# Mutations in a helical minibinder against a bacterial DUF4440 domain-containing protein

Target sequence: MTRVTVAALSLVLGTALLAHAQESGLESTIARFAASWNRGDAGTIASFVASAGVSLELDDGPAGPLGSRQAAAALRRMFEGHETVSVRPGTVRIVGGAPQRAYGQLDWRVRARGTTVTERRTVFIALVREPAGWRITHIRLLR

Starting binder sequence: MSEERIEALIQSLVERYRAEADADDEEVAEFEDMLREESEELVDDDDVSEEDIIALLEFLYEIFALRLRRRREQ

A model of the two together, with the target as the first chain:
């Protein structure tokens, strides 16, 4: 192989590996977010908050942008009133921009504590790409 | 970016949501508000293409329509 051929192949291969790593990073982040939501682990969920903060629309109304500590407190209050049955990540959509953005959803099967009725709630999330990885900018609990 | 085309798409998705998902007026308003809020964040960003906005709005339709079908099945 000539130097030019090796350099061109290495560059193309490196670009493909980076793109794949960015895509799997998003799916990994959403999977870890879903697992933390399933456990009601507000502290770990709050670790995904974007550097500019997170906007929350939970059952007690809109709040934000909040830092990690405030987001954890709000999420703890929400989880204290609910018993999770299951959480499944849904489809995701990557959108351009600077920084790059993504959107996703969780299918949350949940009971209000003290009841036997299971509801299905949709958790809508918005994310931005930061140098350290994908981070959450919005969490909306849809009715 | 053509704001007229985005507005036309929003109206088309709202009408489809009402008709195909059999959504009531409150459900339709919730969906329309969501489409407008999310698209407004992107419309003025020069690094976001019209195709990206279209894909986002269609993604939101799929989420909301699936949610309605699931609630009716309970």
């Amino acid at each position: 192989m000539t130097r030019v051929t090796v350099a061109a192949l290495s560059l193309v291969l490196g670009t493909a590996l980076l793109a794949h790593a960015q895509e799997s990073g998003l799916e990994s982040t959403i999977a870890r977010f879903a697992a933390s939501w399933n456990r009601g682990d507000a502290g770990t969920i709050a670790s995904f908050v974007a550097s500019a903060g997170v906007s929350l629309e939970l059952d007690d109304g809109p709040a934000g942008p909040l830092g990690s500590r405030q987001a954890a407190a709000a999420l703890r209050r929400m989880f204290e009133g609910h018993e999770t049955v299951s959480v499944r990540p849904g489809t995701v959509r990557i959108v351009g921009g600077a920084p790059q953005r993504a959107y996703g959803q969780l299918d949350w099967r949940v009971r209000a504590r003290g009841t036997t009725v299971t509801e299905r709630r949709t958790v809508f999330i918005a994310l931005v790409r930061e140098p350290a990885g994908w981070r959450i900018t919005h969490i909306r609990l849809l009715r | 970016m053509s704001e007229e085309r985005i507005e036309a798409l929003i109206q088309s998705l709202v009408e489809r949501y009402r008709a195909e998902a059999d959504a009531d007026d409150e459900e339709v308003a919730e969906f329309e508000d969501m489409l407008r809020e999310e698209s407004e964040e992107l419309v003025d960003d020069d690094d976001v293409s019209e195709e990206d906005i279209i894909a986002l709005l269609e993604f939101l339709y799929e989420i909301f329509a699936l949610r309605l079908r699931r609630r009716r099945e309970q």

The site on the DUF4440 domain-containing protein was mostly a face of β-strands. Hydrophobic target residues V95, Y103, F124 and L142 lay among polar ones such as Q105, T122 and H138, with R93, R101, R120 and R140 around them and the G96–P99 loop at one edge. The 74-residue binder met this face with helix 2, helix 3 and the loop between them.

All structures and binding effects described here came from computational prediction, not from laboratory measurement. Each candidate was compared with the parent sequence, meaning the best design up to that point.

## 1. E38N

E38N in helix 2 left predicted binding essentially unchanged. Asparagine lay against target F124 as glutamate had, and binder E41 gained a salt bridge with target R101. The negative charge at position 38 appeared dispensable, but the mutation was not retained.

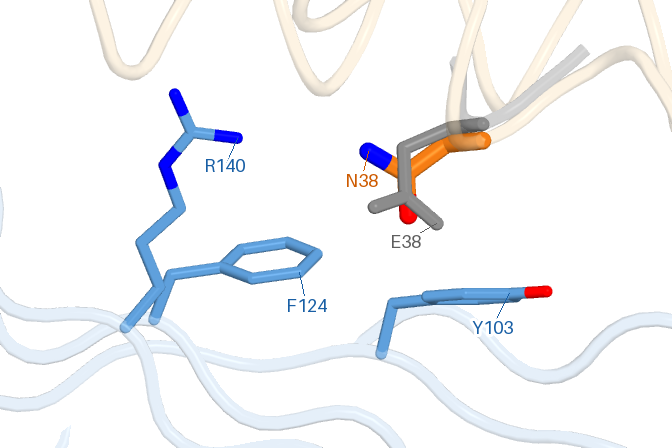
E38N near target Y103, F124 and R140, with the old side chain gray, the new one orange and target residues blue. Throughout, dashed lines are the polar contacts of just the one model drawn; a bond that most other predictions lack is treated as absent in the text.

## 2. A55I and I63L

With A55I and I63L in helix 3, predicted binding was stronger. Alanine had only grazed target R93, whereas isoleucine rested against both R93 and V95. Leucine at 63 kept the contact with target Q105 and added T122. Binder E62 also paired with target R93, while binder F59 lost contact with target V92. Fuller nonpolar coverage of the strands plausibly helped, although neither mutation could be credited alone. Both entered the parent sequence.

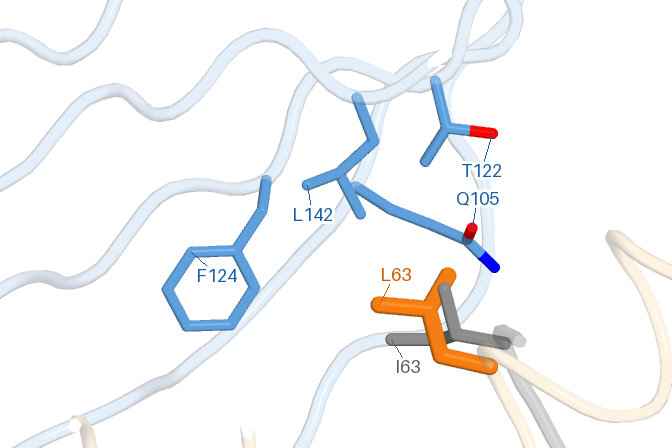
I63L with target Q105, T122, F124 and L142.

## 3. R70Y

R70Y, near the end of helix 3, was disfavored by the calculation. Arginine had formed a salt bridge with target D107 while lying against the like-charged target R120. Tyrosine preserved the R120 contact but lost the bridge, suggesting that attraction to D107 outweighed any repulsion from R120. R70 was kept.

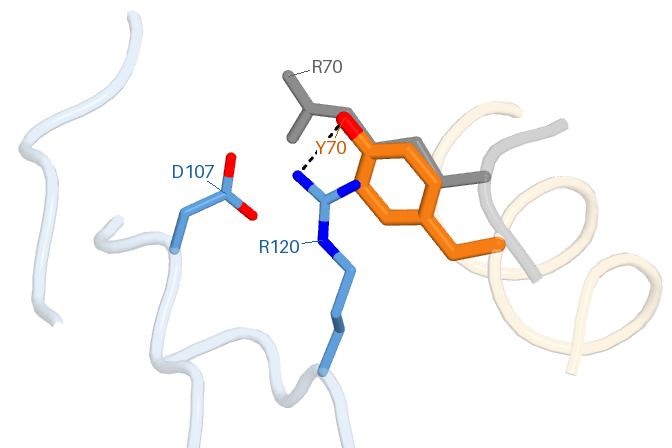
R70Y beside target D107 and R120.

## 4. E38H

E38H was predicted to boost binding. In the parent sequence, glutamate touched target F124 and formed a salt bridge with R140. Histidine gave up that bridge but contacted both F124 and H138, and its flat ring may have suited these aromatic neighbors better. Binder L63 also reached target L142, while the bridge from binder E62 to target R93 disappeared. H38 was carried forward.

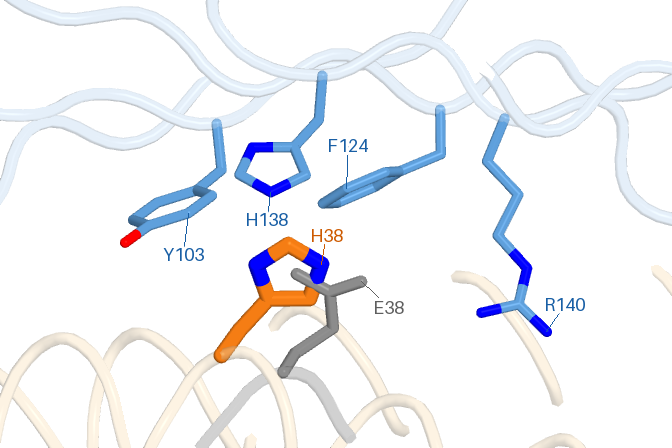
E38H among target Y103, F124, H138 and R140.

## 5. E37M, L56N and F59Y

The combination of E37M, L56N and F59Y was expected to reduce affinity sharply, and the model could not place this candidate reliably. In the parent sequence, E37 had paired with target R140, L56 had leaned on target Y103, and F59 had covered target T91, R93, Y103 and G104. Removing a salt bridge while adding polar groups to the hydrophobic center was a plausible cause, but the individual effects remained unresolved. The candidate was discarded.

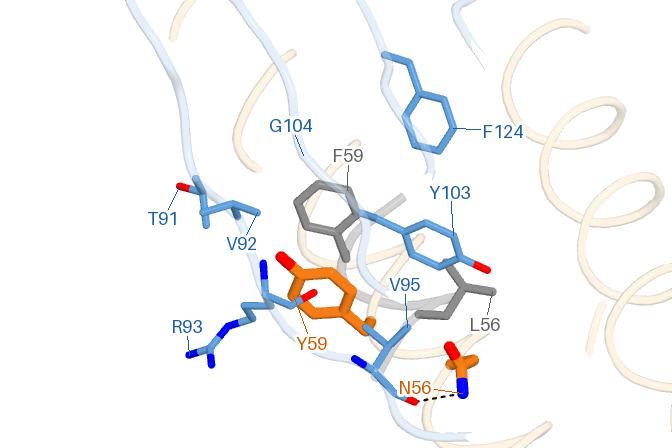
F59Y and L56N with target T91, V92, R93, V95, Y103, G104 and F124.

## 6. H38F, E41R and L42Q

Predicted binding was much weaker with H38F, E41R and L42Q, all in helix 2. Phenylalanine kept the contacts with target F124 and H138 and added R140. Arginine at 41 still touched target H138 but lost glutamate's hydrogen bond to it, and glutamine at 42 only brushed target R101, against which leucine had rested. Binder D45 and D47 also lost backbone hydrogen bonds to the target loop. Loosening of this edge may have outweighed the added contact at 38. None of the three was retained.

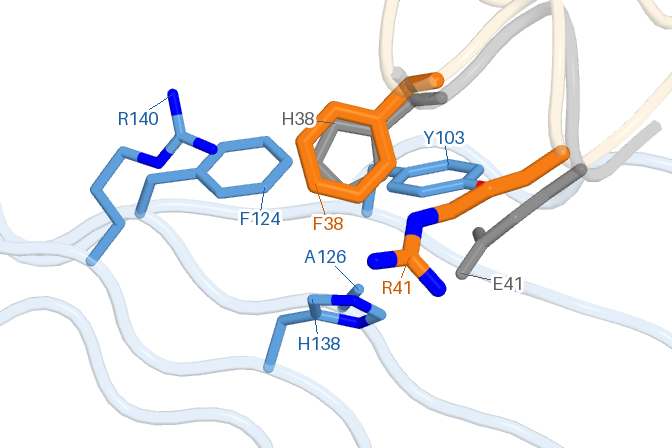
H38F and E41R near target Y103, F124, A126, H138 and R140.

## 7. D44A and D47A

The calculation favored D44A, at the end of helix 2, together with D47A in the following loop. Position 44 had no stable target contact in either form. A47 still touched target G97, but lost aspartate's contact with A98 and the backbone hydrogen bond to G97. Binder E30 replaced E37 as the partner of target R140, and E37 hydrogen-bonded to target H138. These contacts did not readily explain the gain, though reduced repulsion within the binder's very acidic stretch was a possibility. Both alanines joined the parent sequence.

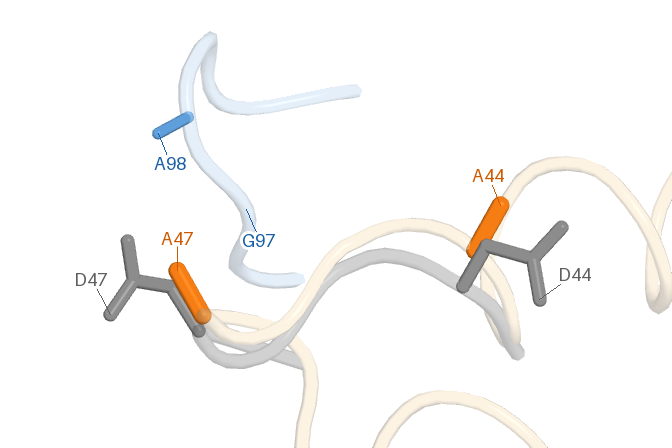
D47A and D44A with target G97 and A98.

## 8. D45E

D45E in the binder loop was predicted to diminish binding. Aspartate had touched target G97, hydrogen-bonded to the backbone of A98 and formed a salt bridge with R101. Glutamate kept only the interactions with R101, and binder I55, F59 and L63 each lost a contact. With charge unchanged, the extra methylene probably spoiled the fit against the target loop. D45 stayed.

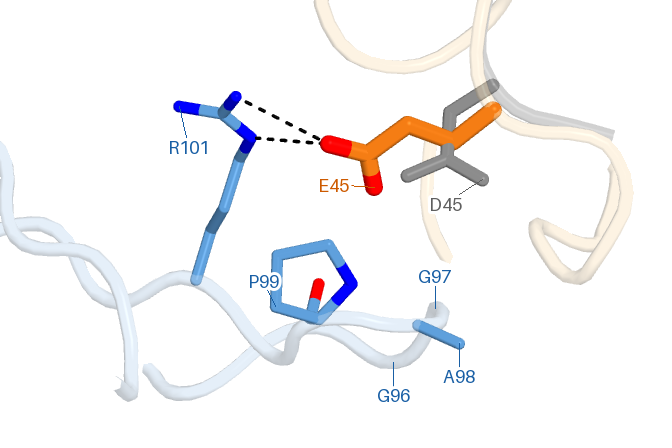
D45E beside target G96, G97, A98, P99 and R101.

## 9. R67I and R71K

For R67I with R71K, both in helix 3, predicted binding was far weaker, and no dependable binding mode emerged. R67 had lain along target L142 and R143, while R71 had made only glancing contact with R143. Without a reliable structure, the loss could not be traced to either mutation. The parent sequence was unchanged.

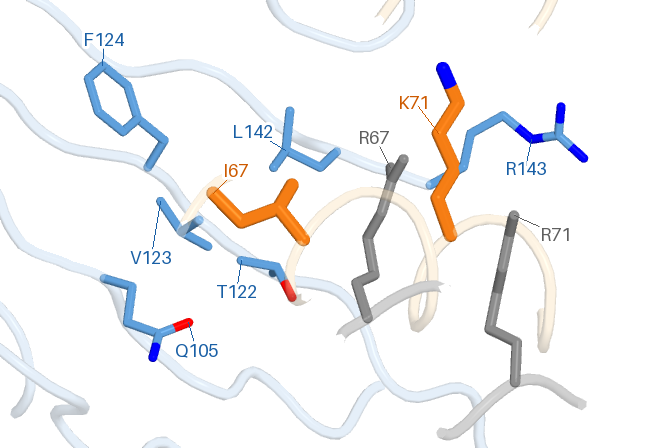
R67I and R71K, superimposed on the earlier design's pose, with target Q105, T122, V123, F124, L142 and R143.

## 10. L63V and R67L

L63V and R67L were jointly disfavored by the calculation. L63 had contacted target Q105, T122, F124 and L142, whereas valine left F124 and scarcely reached the other three. Leucine at 67 preserved the contacts with target L142 and R143 and added T122. The shorter side chain at 63 seemed the likelier liability, though it was not tested alone. The pair was set aside.

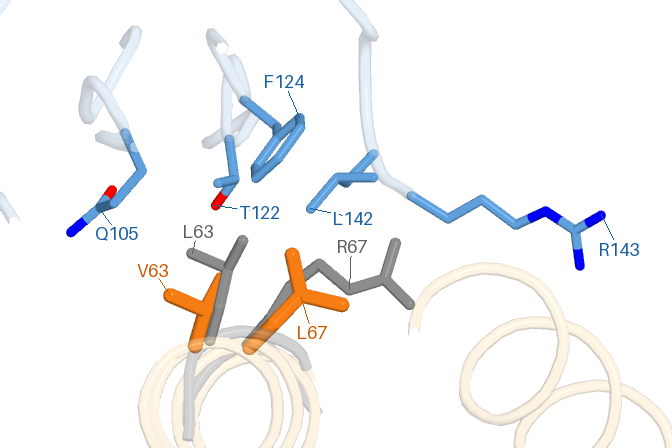
L63V and R67L with target Q105, T122, F124, L142 and R143.

## 11. L63R and R71Y

L63R combined with R71Y was expected to reduce affinity greatly. Of leucine's target partners, arginine kept only Q105, and tyrosine at 71 made no lasting contact in place of the marginal one with target R143. Binder I55 also lost contact with target V95. A charged group was probably ill suited to the largely nonpolar patch beneath position 63. Neither mutation was kept.

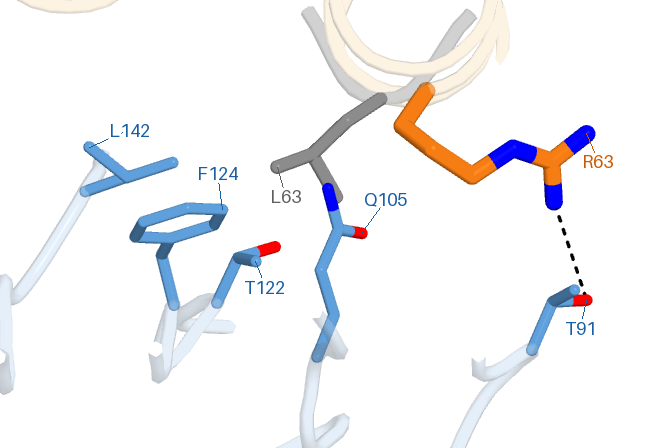
L63R with target T91, Q105, T122, F124 and L142.

## 12. R71K

On its own, R71K had no appreciable effect on predicted binding. Lysine sat near the like-charged target R143, which arginine had hardly touched, consistent with a peripheral position. This mutation alone therefore did not account for the loss in candidate 9. The parent sequence retained R71.

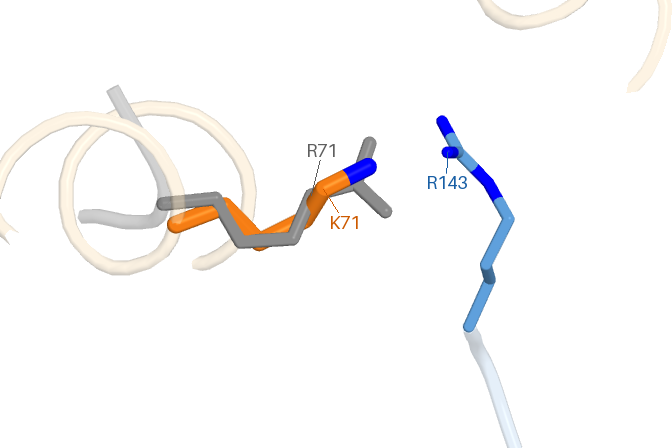
R71K beside target R143.

## 13. L63E and Q74M

L63E and the C-terminal mutation Q74M were predicted to diminish binding severely. Glutamate hydrogen-bonded to target Q105 but abandoned T122, F124 and L142, while methionine made closer contact with target R120 than glutamine had. Binder D52 and I55 both lost contact with target V95. As in candidate 11, charge at 63 accompanied a large loss, suggesting that a hydrogen bond could not replace nonpolar packing there. The candidate was dropped.

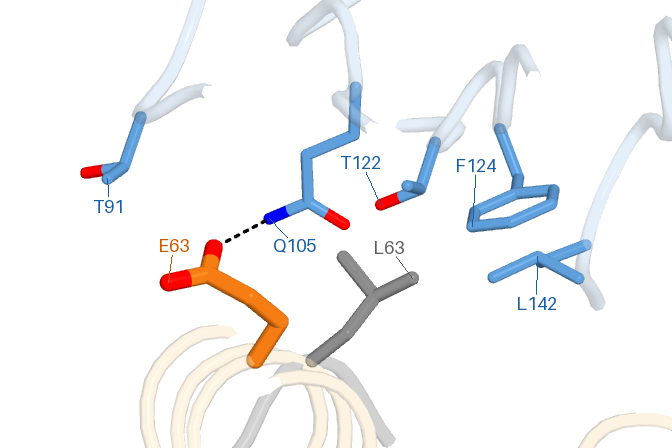
L63E with target T91, Q105, T122, F124 and L142.

## 14. V48K and F64N

Predicted binding was much weaker with V48K in the loop and F64N in helix 3. Valine had only skimmed the target, whereas lysine contacted V95, G96 and G97 and hydrogen-bonded to the backbone of P99. However, it brought positive charge close to target R101, and binder D45 lost its hold on target G97 and A98. Asparagine at 64 nearly lost the contact that phenylalanine had made with target L142. Either change could have been responsible, and neither was adopted.

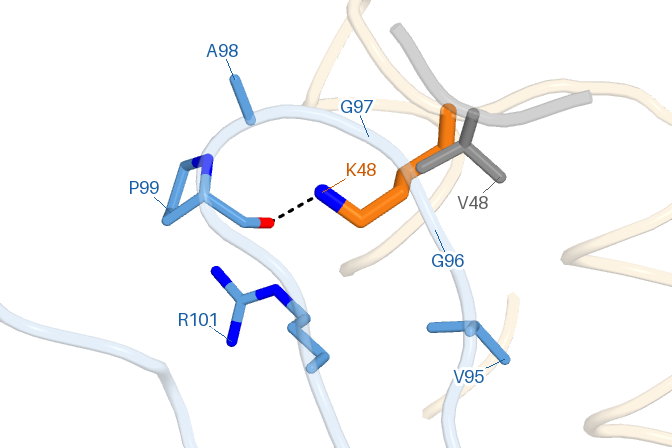
V48K with target V95, G96, G97, A98, P99 and R101.

## 15. L42M

The calculation strongly disfavored L42M in helix 2. Leucine had rested against target V95 and R101, but methionine touched only V95, and binder F59 lost contact with target F124. Glutamine had likewise receded from R101 in candidate 6, so leucine's branched shape may have mattered, although the contacts only partly explained so large an effect. L42 was preserved.

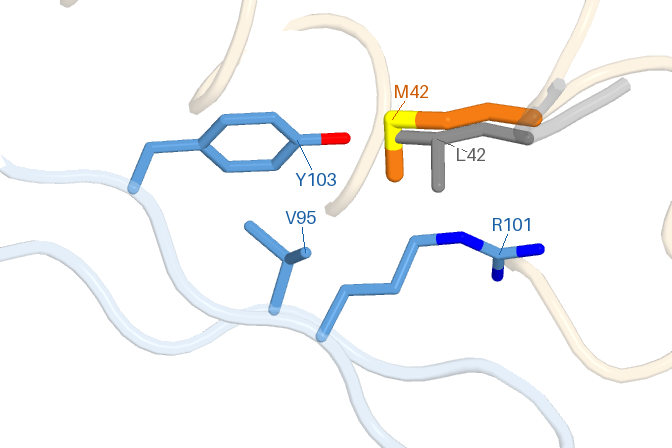
L42M with target V95, R101 and Y103.

## 16. S12A, R16E and R67I

Together, S12A, R16E and R67I were expected to enhance affinity. Positions 12 and 16, in helix 1, made no persistent target contact before or after. Isoleucine at 67 kept target L142 and exchanged R143 for T122, while binder L63 lost target F124 and binder E37 lost its hydrogen bond to target H138.

Nonpolar packing at 67, alanine's helix propensity and a more negative charge facing an arginine-rich site could each have contributed. Because R67I had also been part of the large loss in candidate 9, its effect seemed to depend on context and it could not be credited alone. All three mutations were retained.

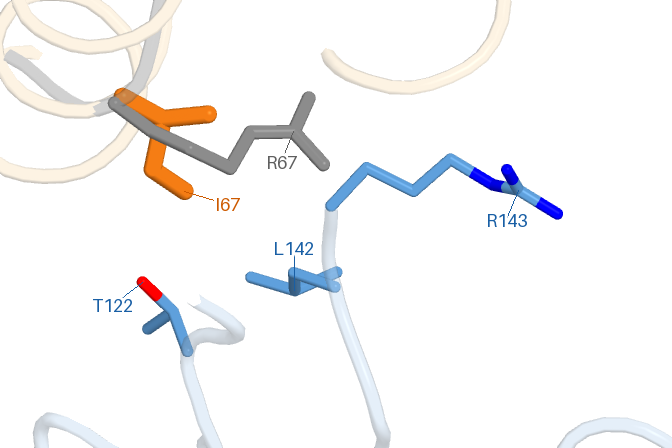
R67I with target T122, L142 and R143.

## Final design and preferences of the site

Candidate 16 was the best design overall, with a confidently modelled interface and far stronger predicted binding than the starting binder. It carried S12A, R16E, E38H, D44A, D47A, A55I, I63L and R67I.

Final binder sequence: MSEERIEALIQALVEEYRAEADADDEEVAEFEDMLREHSEELVADDAVSEEDIIILLEFLYELFALILRRRREQ

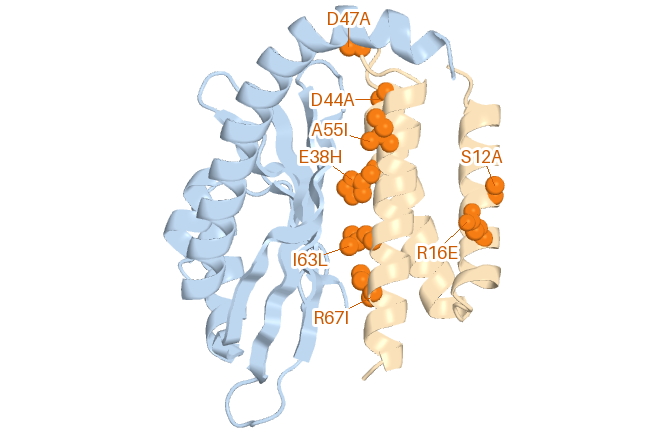
The final complex, with the target pale blue, the binder pale orange and side chains that differ from the start shown as orange spheres.

The predictions favored a hydrophobic binder surface across the target strands. I55, L56 and F59 covered target R93, V95 and Y103; M34 and L60 met target F124; and L63, F64 and I67 gathered around target T122 and L142. Of these, only L63 was varied repeatedly, and always alongside other mutations. On helix 2, single mutations supported histidine at 38, against target F124 and H138, and leucine at 42, against target V95 and R101.

At the rim, the calculations preferred a short acidic residue at 45, engaging target R101 and the A98 backbone, and arginine at 70, opposite target D107. Binder carboxylates also met target R93 and R140, although these pairings shifted between candidates, and positions 44 and 47 needed no charge. The predictions argued against lengthening D45, replacing L42 with methionine or replacing R70 with tyrosine. Less directly, from combined mutations, they argued against a smaller or charged residue at 63 and polar substitutions at 56, 59 and 64.